# Fitting a helical minibinder to Gll0865

The starting design is a 66-residue minibinder that lays two helices across the strands of its target, the Gll0865 protein from Gloeobacterales. Every structure and outcome here is computed, and no binding was measured.

Target: MRKVMVTLGALAALTVGAHPAFAETPTLSAILLGGNEVSSTGQANAGDQDGIGFIHVRIDPAKGQACYSLRVDNLGKPTVFHIHNAKAGVNGSVVVDLVPPDSADPGSINKCVPADPAVAEQILNQPLEFYVNFHTEEFPDGALRGQLFYRRF

Starting design: QDEDDEELLRSFLKRTIPVLRFFRKFLEENEVDFSAEEAIGYIAYFLYQATKNFLRQLDERRREDQ

Backbone model:
């Protein structure tokens, strides 16, 4: 493509299964929106339509660790915060327990948590098969959701 | 029906227009070293997802009206 295009969004859609670089723990991101939530019956747009979130995640299989920086806004009281294994539009199992911030109107947290090394490797190999899910008291089945993608492709 | 679509559009714009402010706050809080191109890319991808969700919502409303 001749024009300089901001390709991060397009690369995230086009570069499924991208190989991580040899030397560095890569950064993953997720854009967290209520419209990305899927109800227990499989219906889309199930989350908090006013809510918004963004997260950076660094995953280190050798340390068995995931470190993240989160900002959320326009949400009720946080309850549960996880990474799940499923592609967009499908609900999946919890694979990493994250710690939510104390509040979400707005809220921010930076933290490192344990991550099973085998799961950590799977996330790095296939980030679009995993999603971040944020719950609130008002949305106990999930307020915000987003698939993981590489910061740089 | 047209009033319902207009209300849906107004709600979408109310949620979406502040995304620039939200992302600016994230950058300030985390002192991340994004290039300008990367920052624009994240904002564009944010808007892309929000627009896709809006279009799905509008399509569902139209099917219910049939």
């Amino acid at each position: 493509m001749r024009k300089v295009m901001v390709t991060l969004g397009a690369l995230a859609a086009l570069t499924v299964g991208a190989h991580p670089a040899f030397a560095e723990t890569p950064t993953l991101s997720a854009i967290l929106l209520g419209g990305n939530e899927v109800s227990s019956t499989g219906q889309a747009n199930a989350g908090d339509q006013d809510g918004i979130g963004f997260i950076h995640v660094r995953i280190d299989p050798a340390k068995g660790q995931a470190c993240y920086s989160l900002r959320v806004d326009n949400l009720g009281k946080p309850t549960v915060f996880h990474i799940h294994n499923a592609k967009a539009g499908v609900n999946g199992s919890v694979v990493v327990d994250l710690v939510p911030p104390d509040s979400a109107d707005p809220g921010s947290i930076n933290k490192c948590v344990p991550a099973d090394p085998a799961v950590a490797e799977q996330i790095l190999n296939q980030p679009l098969e995993f999603y971040v899910n944020f719950h609130t008291e008002e949305f106990p089945d999930g307020a915000l959701r987003g698939q993981l993608f590489y910061r740089r492709f | 029906q047209d009033e319902d679509d207009e209300e849906l559009l107004r709600s979408f714009l109310k949620r979406t227009i502040p995304v620039l402010r939200f992302f600016r706050k994230f950058l300030e809080e985390n002192e991340v070293d994004f290039s300008a191109e990367e920052a624009i890319g994240y904002i564009a991808y944010f808007l892309y997802q929000a627009t896709k969700n809006f279009l799905r919502q509008l399509d569902e409303r139209r099917r219910e009206d049939q």

From helix 1, binder F22, F23 and F26 cover the area around target F54 and R71. Helix 2 runs from target R151, across hydrophobic F149 and I31, to G35 and N36.

## Helix 2 along target I31 and N36

Problem: What do Y45I and Q49N, midway along helix 2, do together?

Solution: They are expected to reduce affinity sharply. Binder Y45 rests against target A12, I31 and F149, while binder Q49 touches target I31 and hydrogen-bonds to N36. The smaller replacements may fall short, but the candidate cannot be placed reliably. The starting design remains the current lead.

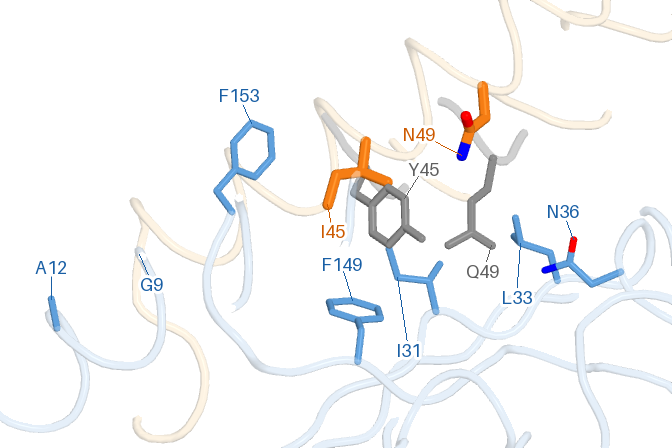
Y45I and Q49N near target I31, N36 and F149, with old side chains gray, new ones orange and target residues blue. Only one of the repeated predictions is pictured each time, with dashes for its possible hydrogen bonds; some don't hold up in repeat predictions, and the text doesn't count them.

Problem: How does a candidate with F46Q and N53W in helix 2 fare?

Solution: The pair is predicted to be severely damaging and is dropped. Binder F46 covers target I31, L33, I52 and F54, and binder N53 hydrogen-bonds to target N36. No trustworthy arrangement emerges, and neither mutation can be blamed alone.

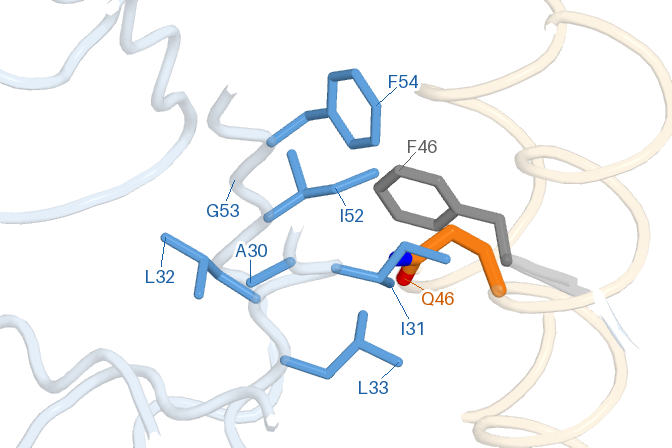
F46Q, laid onto the earlier pose, beside target I31, L33, I52 and F54.

Problem: Does K52R, which keeps a positive charge on helix 2, matter?

Solution: It is expected to enhance affinity and joins the current lead. The lysine has no lasting partner, whereas arginine hydrogen-bonds to target N36, probably helped by its longer reach and additional donors.

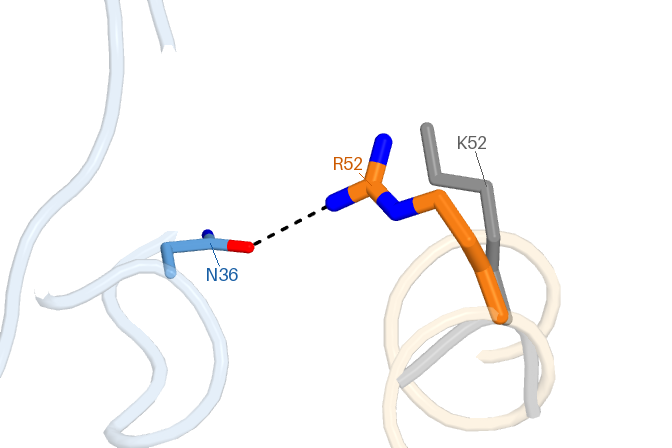
K52R beside target N36.

Problem: What follows from shortening the next side chain with N53S?

Solution: Predicted affinity falls. Asparagine lies against target G35 and bonds to N36; serine only grazes G35. Binder R52 also loses its bond to target N36, suggesting that these neighboring interactions are coupled.

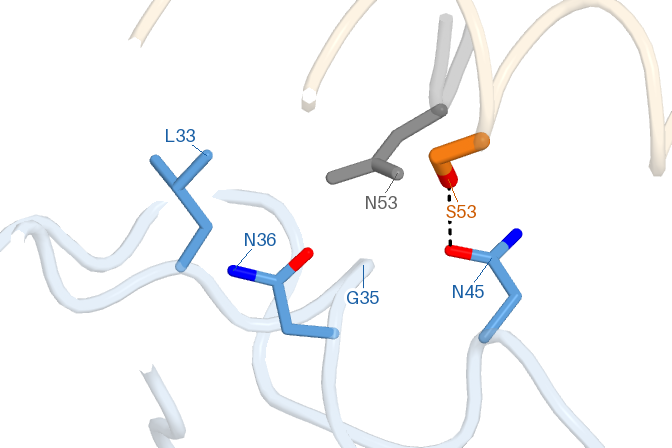
N53S near target G35 and N36.

## Both helices, from target R71 to G35

Problem: What happens with F26L in helix 1 plus E37A in helix 2?

Solution: This candidate is expected to reduce affinity. The phenylalanine spans target F54, H56, S69 and R71, while leucine retains only R71. Alanine gives up the glutamate's faint touch on target F153. The binder shifts, possibly from losing the ring's support, though the two effects are not separated.

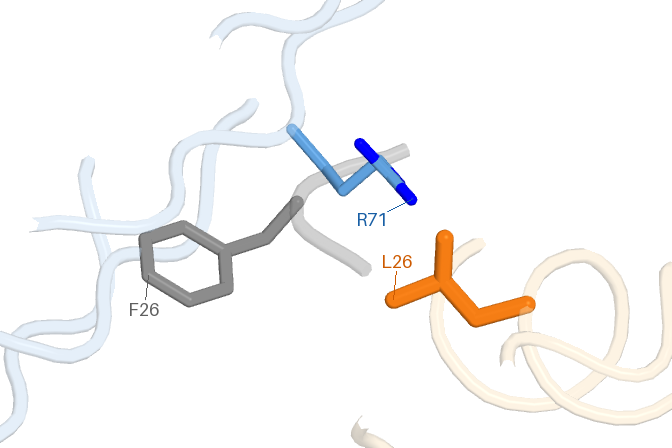
F26L by target R71, with the old binder laid onto the new pose.

Problem: N53Q lengthens the amide side chain on helix 2. What results?

Solution: The mutation is predicted to be damaging. Glutamine bonds to the backbone of target G35 and Q49, but neither it nor binder R52 now bonds to target N36. The new bonds apparently do not compensate.

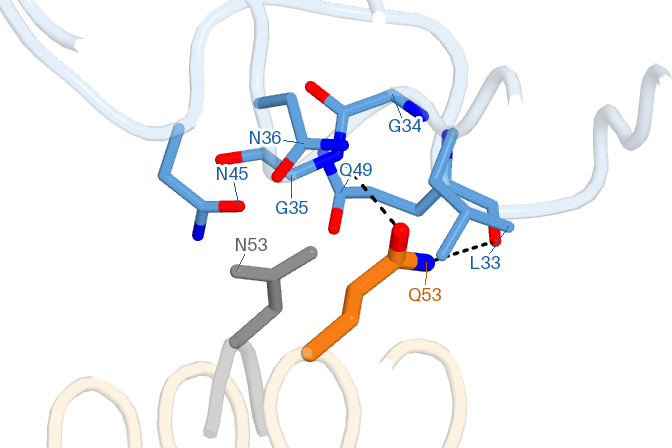
N53Q among target G35, N36 and Q49.

Problem: How do F46L and R56S, both on helix 2, affect the current lead?

Solution: A large loss of affinity is expected. Binder F46 meets target I31, I52 and F54, while binder R56 touches target A44 and bonds to the G35 backbone. Without a dependable placement for the candidate, the cause is unresolved.

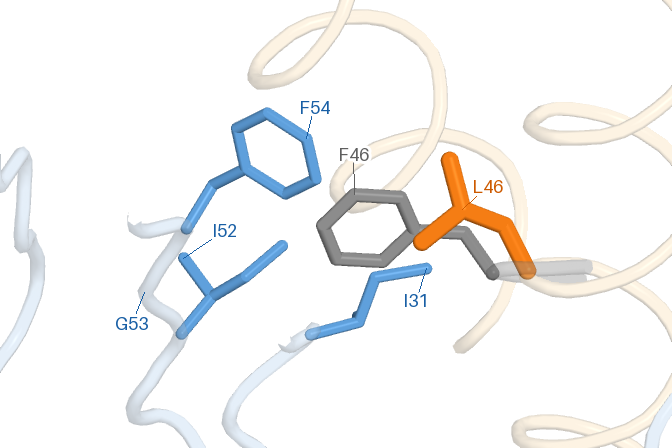
F46L near target I31, I52 and F54.

Problem: What does Y45M, replacing a ring on helix 2 with a flexible chain, do?

Solution: It is predicted to be tolerated, with essentially no change, and the current lead keeps tyrosine. Methionine preserves contact with target I31 and F149 and adds F153, so hydrophobic reach may matter more here than aromaticity.

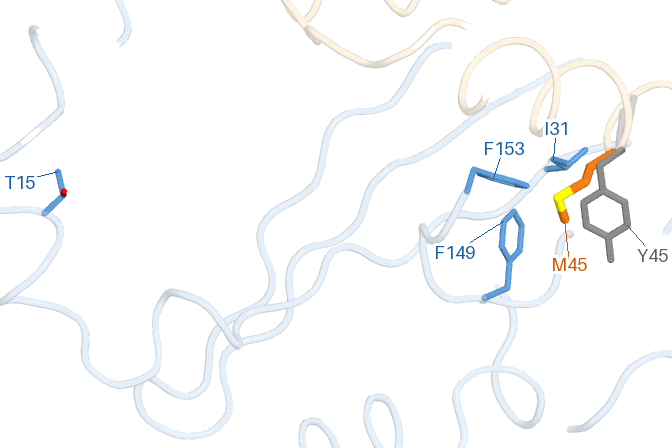
Y45M beside target I31, F149 and F153.

Problem: How does N53L, similar in size but nonpolar, fare on helix 2?

Solution: Leucine is expected to reduce affinity. The binder's position becomes uncertain, plausibly because leucine cannot supply the asparagine's hydrogen bond to target N36.

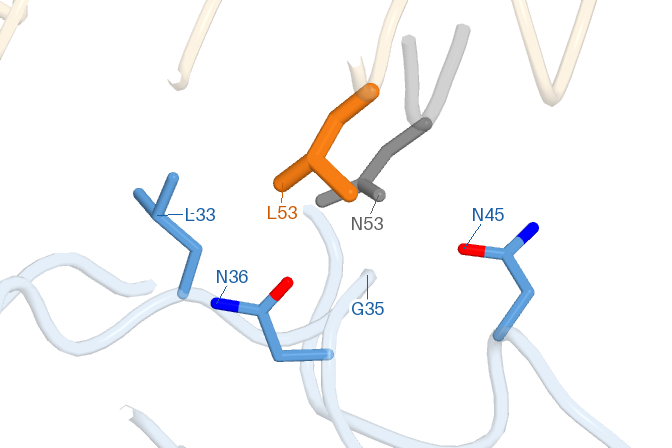
N53L near target G35 and N36.

## The target's strands and C-terminal tail

Problem: What comes of reversing a charge early in helix 2 with E37R?

Solution: The mutation is predicted to be highly advantageous and enters the current lead. Where glutamate only brushes target F153, arginine settles against it, as its flat guanidinium group often does with aromatic rings. F153 ends the target chain, so the terminal carboxylate may also favor a positive neighbor. Elsewhere, binder R15 gains a hydrogen bond to target Q49.

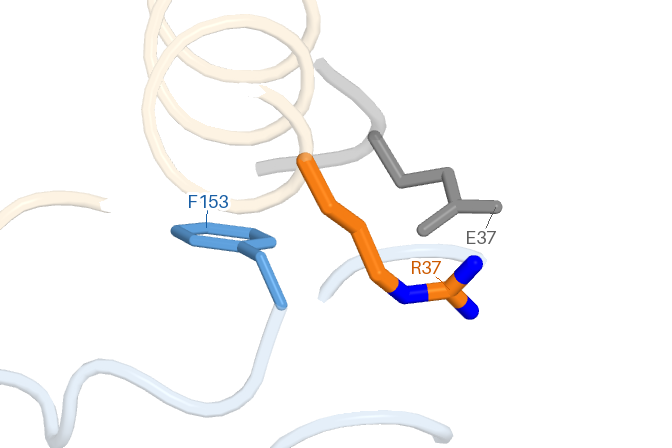
E37R beside target F153.

Problem: What is the effect of F26M in helix 1?

Solution: Lower affinity is predicted. Methionine keeps target F54 and R71 but loses S69, the binder shifts, and binder R15 lets go of target Q49. As with leucine, the shift suggests that the ring helps seat this helix.

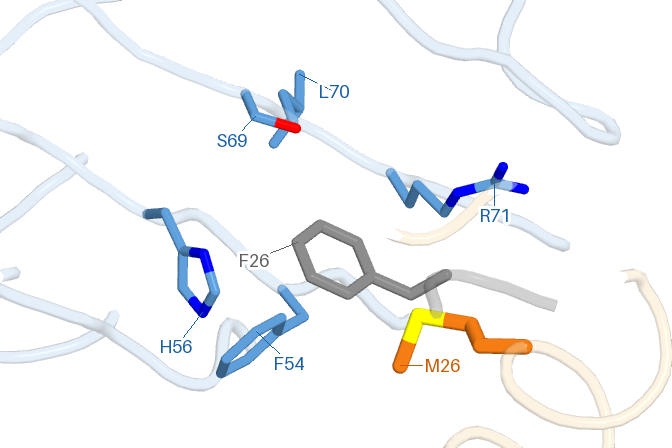
F26M near target F54, S69 and R71.

Problem: How does the binder respond to Q49I in helix 2?

Solution: The change is predicted to be damaging. Isoleucine keeps target I31 and adds L33, but forfeits the glutamine's bond to N36. Extra nonpolar contact seems a poor exchange for that polar link.

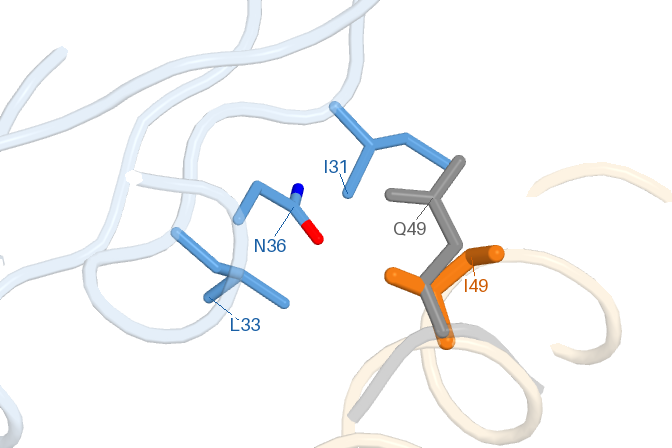
Binder Q49I beside target I31, L33 and N36.

Problem: What do F22I and K25G do in helix 1?

Solution: Together they are expected to reduce affinity greatly. Binder F22 lies across target I52, G53, F54, R71, V72 and D73; isoleucine misses F54 and D73. Glycine trades the lysine's packing against target R71 for a backbone hydrogen bond and may loosen the helix. New salt bridges from binder K14 and R15 to target D50 do not rescue the pair.

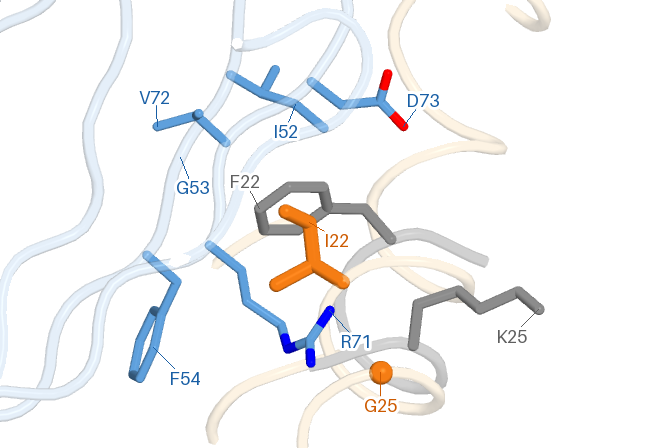
F22I and K25G over target I52, F54, R71 and D73.

Problem: What about a small polar residue there, F22S?

Solution: Serine is predicted to be damaging. It hydrogen-bonds to target R71 and D73, but the ring's broad coverage disappears. Target G53 has no side chain and probably leaves a hollow that serine cannot fill.

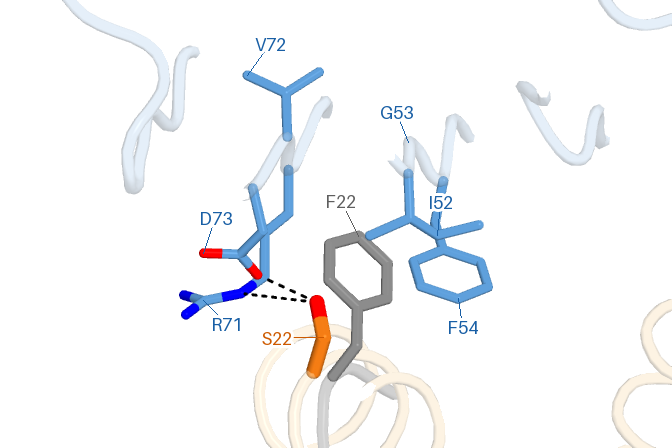
F22S near target G53, R71 and D73.

Problem: And F22L, which keeps the position hydrophobic?

Solution: Expected affinity drops steeply, and no reliable complex emerges. The patch over target G53 seems to prefer a flat ring, although the contacts do not explain why leucine fares worse than serine.

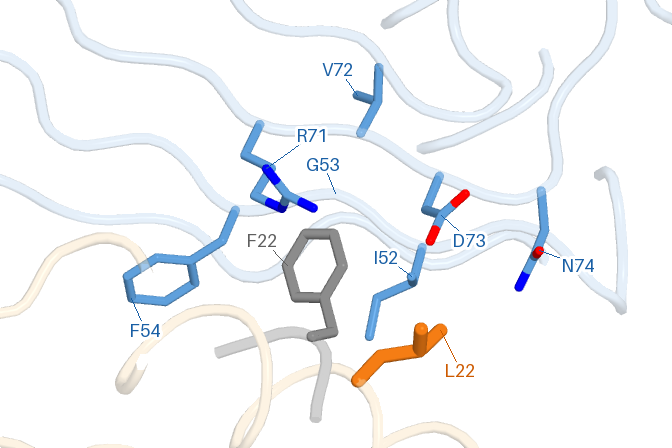
F22L over target I52, G53, F54 and R71.

Problem: E38D and F46A shrink two helix 2 side chains. What happens?

Solution: The pair is expected to enhance affinity and is carried into the current lead. Aspartate keeps the salt bridge to target R151 while releasing F153. Alanine keeps target I31 but leaves L33, I52 and F54. Elsewhere, binder V19 reaches target I52, binder N30 bonds to target R71, and binder D33 pairs with target R151, although binder E29 loses its salt bridge to target R71. Less bulk may let the helices resettle, but neither mutation can be credited alone.

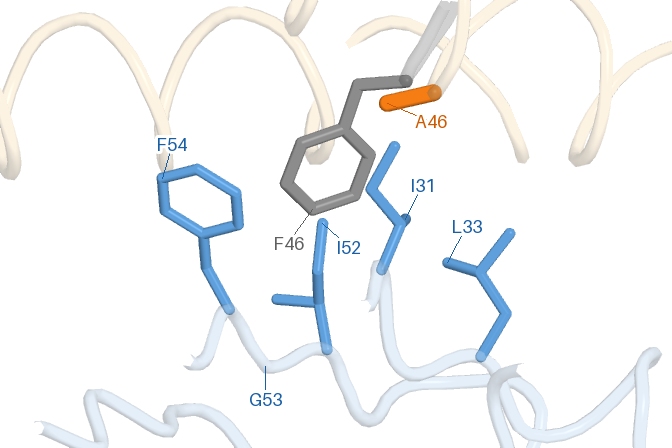
F46A beside target I31, L33, I52 and F54.

Problem: How does Y42L in helix 2 fare?

Solution: It is predicted to be damaging. Tyrosine hydrogen-bonds to target S29 and touches F54, H56, F149, R151 and F153; leucine meets only I31, F54 and F149. Binder D33 also loses its salt bridge to target R151. Both ring and hydroxyl probably contribute.

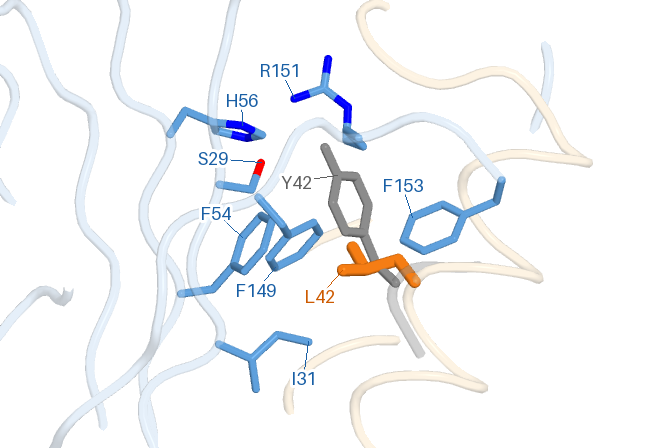
Y42L among target S29, F54, F149 and R151.

## The whole interface

The best design carries E37R, E38D, F46A and K52R. Its interface is modelled with confidence, and it is predicted to be far better than the start.

Final design: QDEDDEELLRSFLKRTIPVLRFFRKFLEENEVDFSARDAIGYIAYALYQATRNFLRQLDERRREDQ

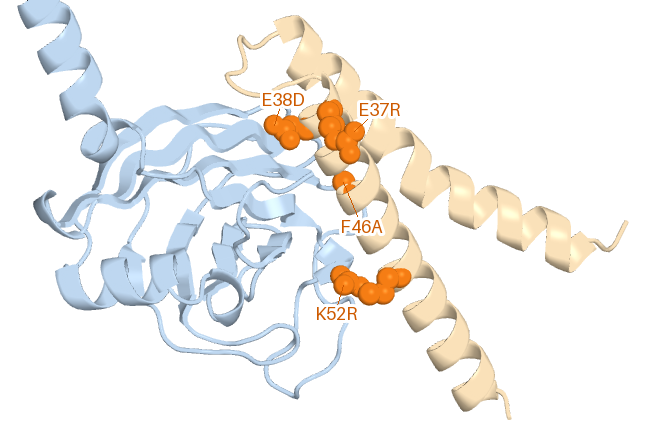
The final complex, target pale blue and binder pale orange, with side chains that differ from the start as orange spheres.

The predictions favor aromatic rings over the target's strands: binder F22 above target G53, binder F26 against target F54 and R71, and binder Y42 with its hydroxyl at target S29. Around target N36 they favor hydrogen bonds from binder Q49, R52 and N53. At the tail, they favor binder R37 against target F153 and acidic binder D33 and D38 beside target R151.

Binder position 45 accepts tyrosine or methionine, and position 46 can be alanine, at least alongside D38. The predictions argue against replacing the rings at binder positions 22, 26 and 42 with aliphatic or small side chains, making 49 or 53 nonpolar, or changing the length of N53.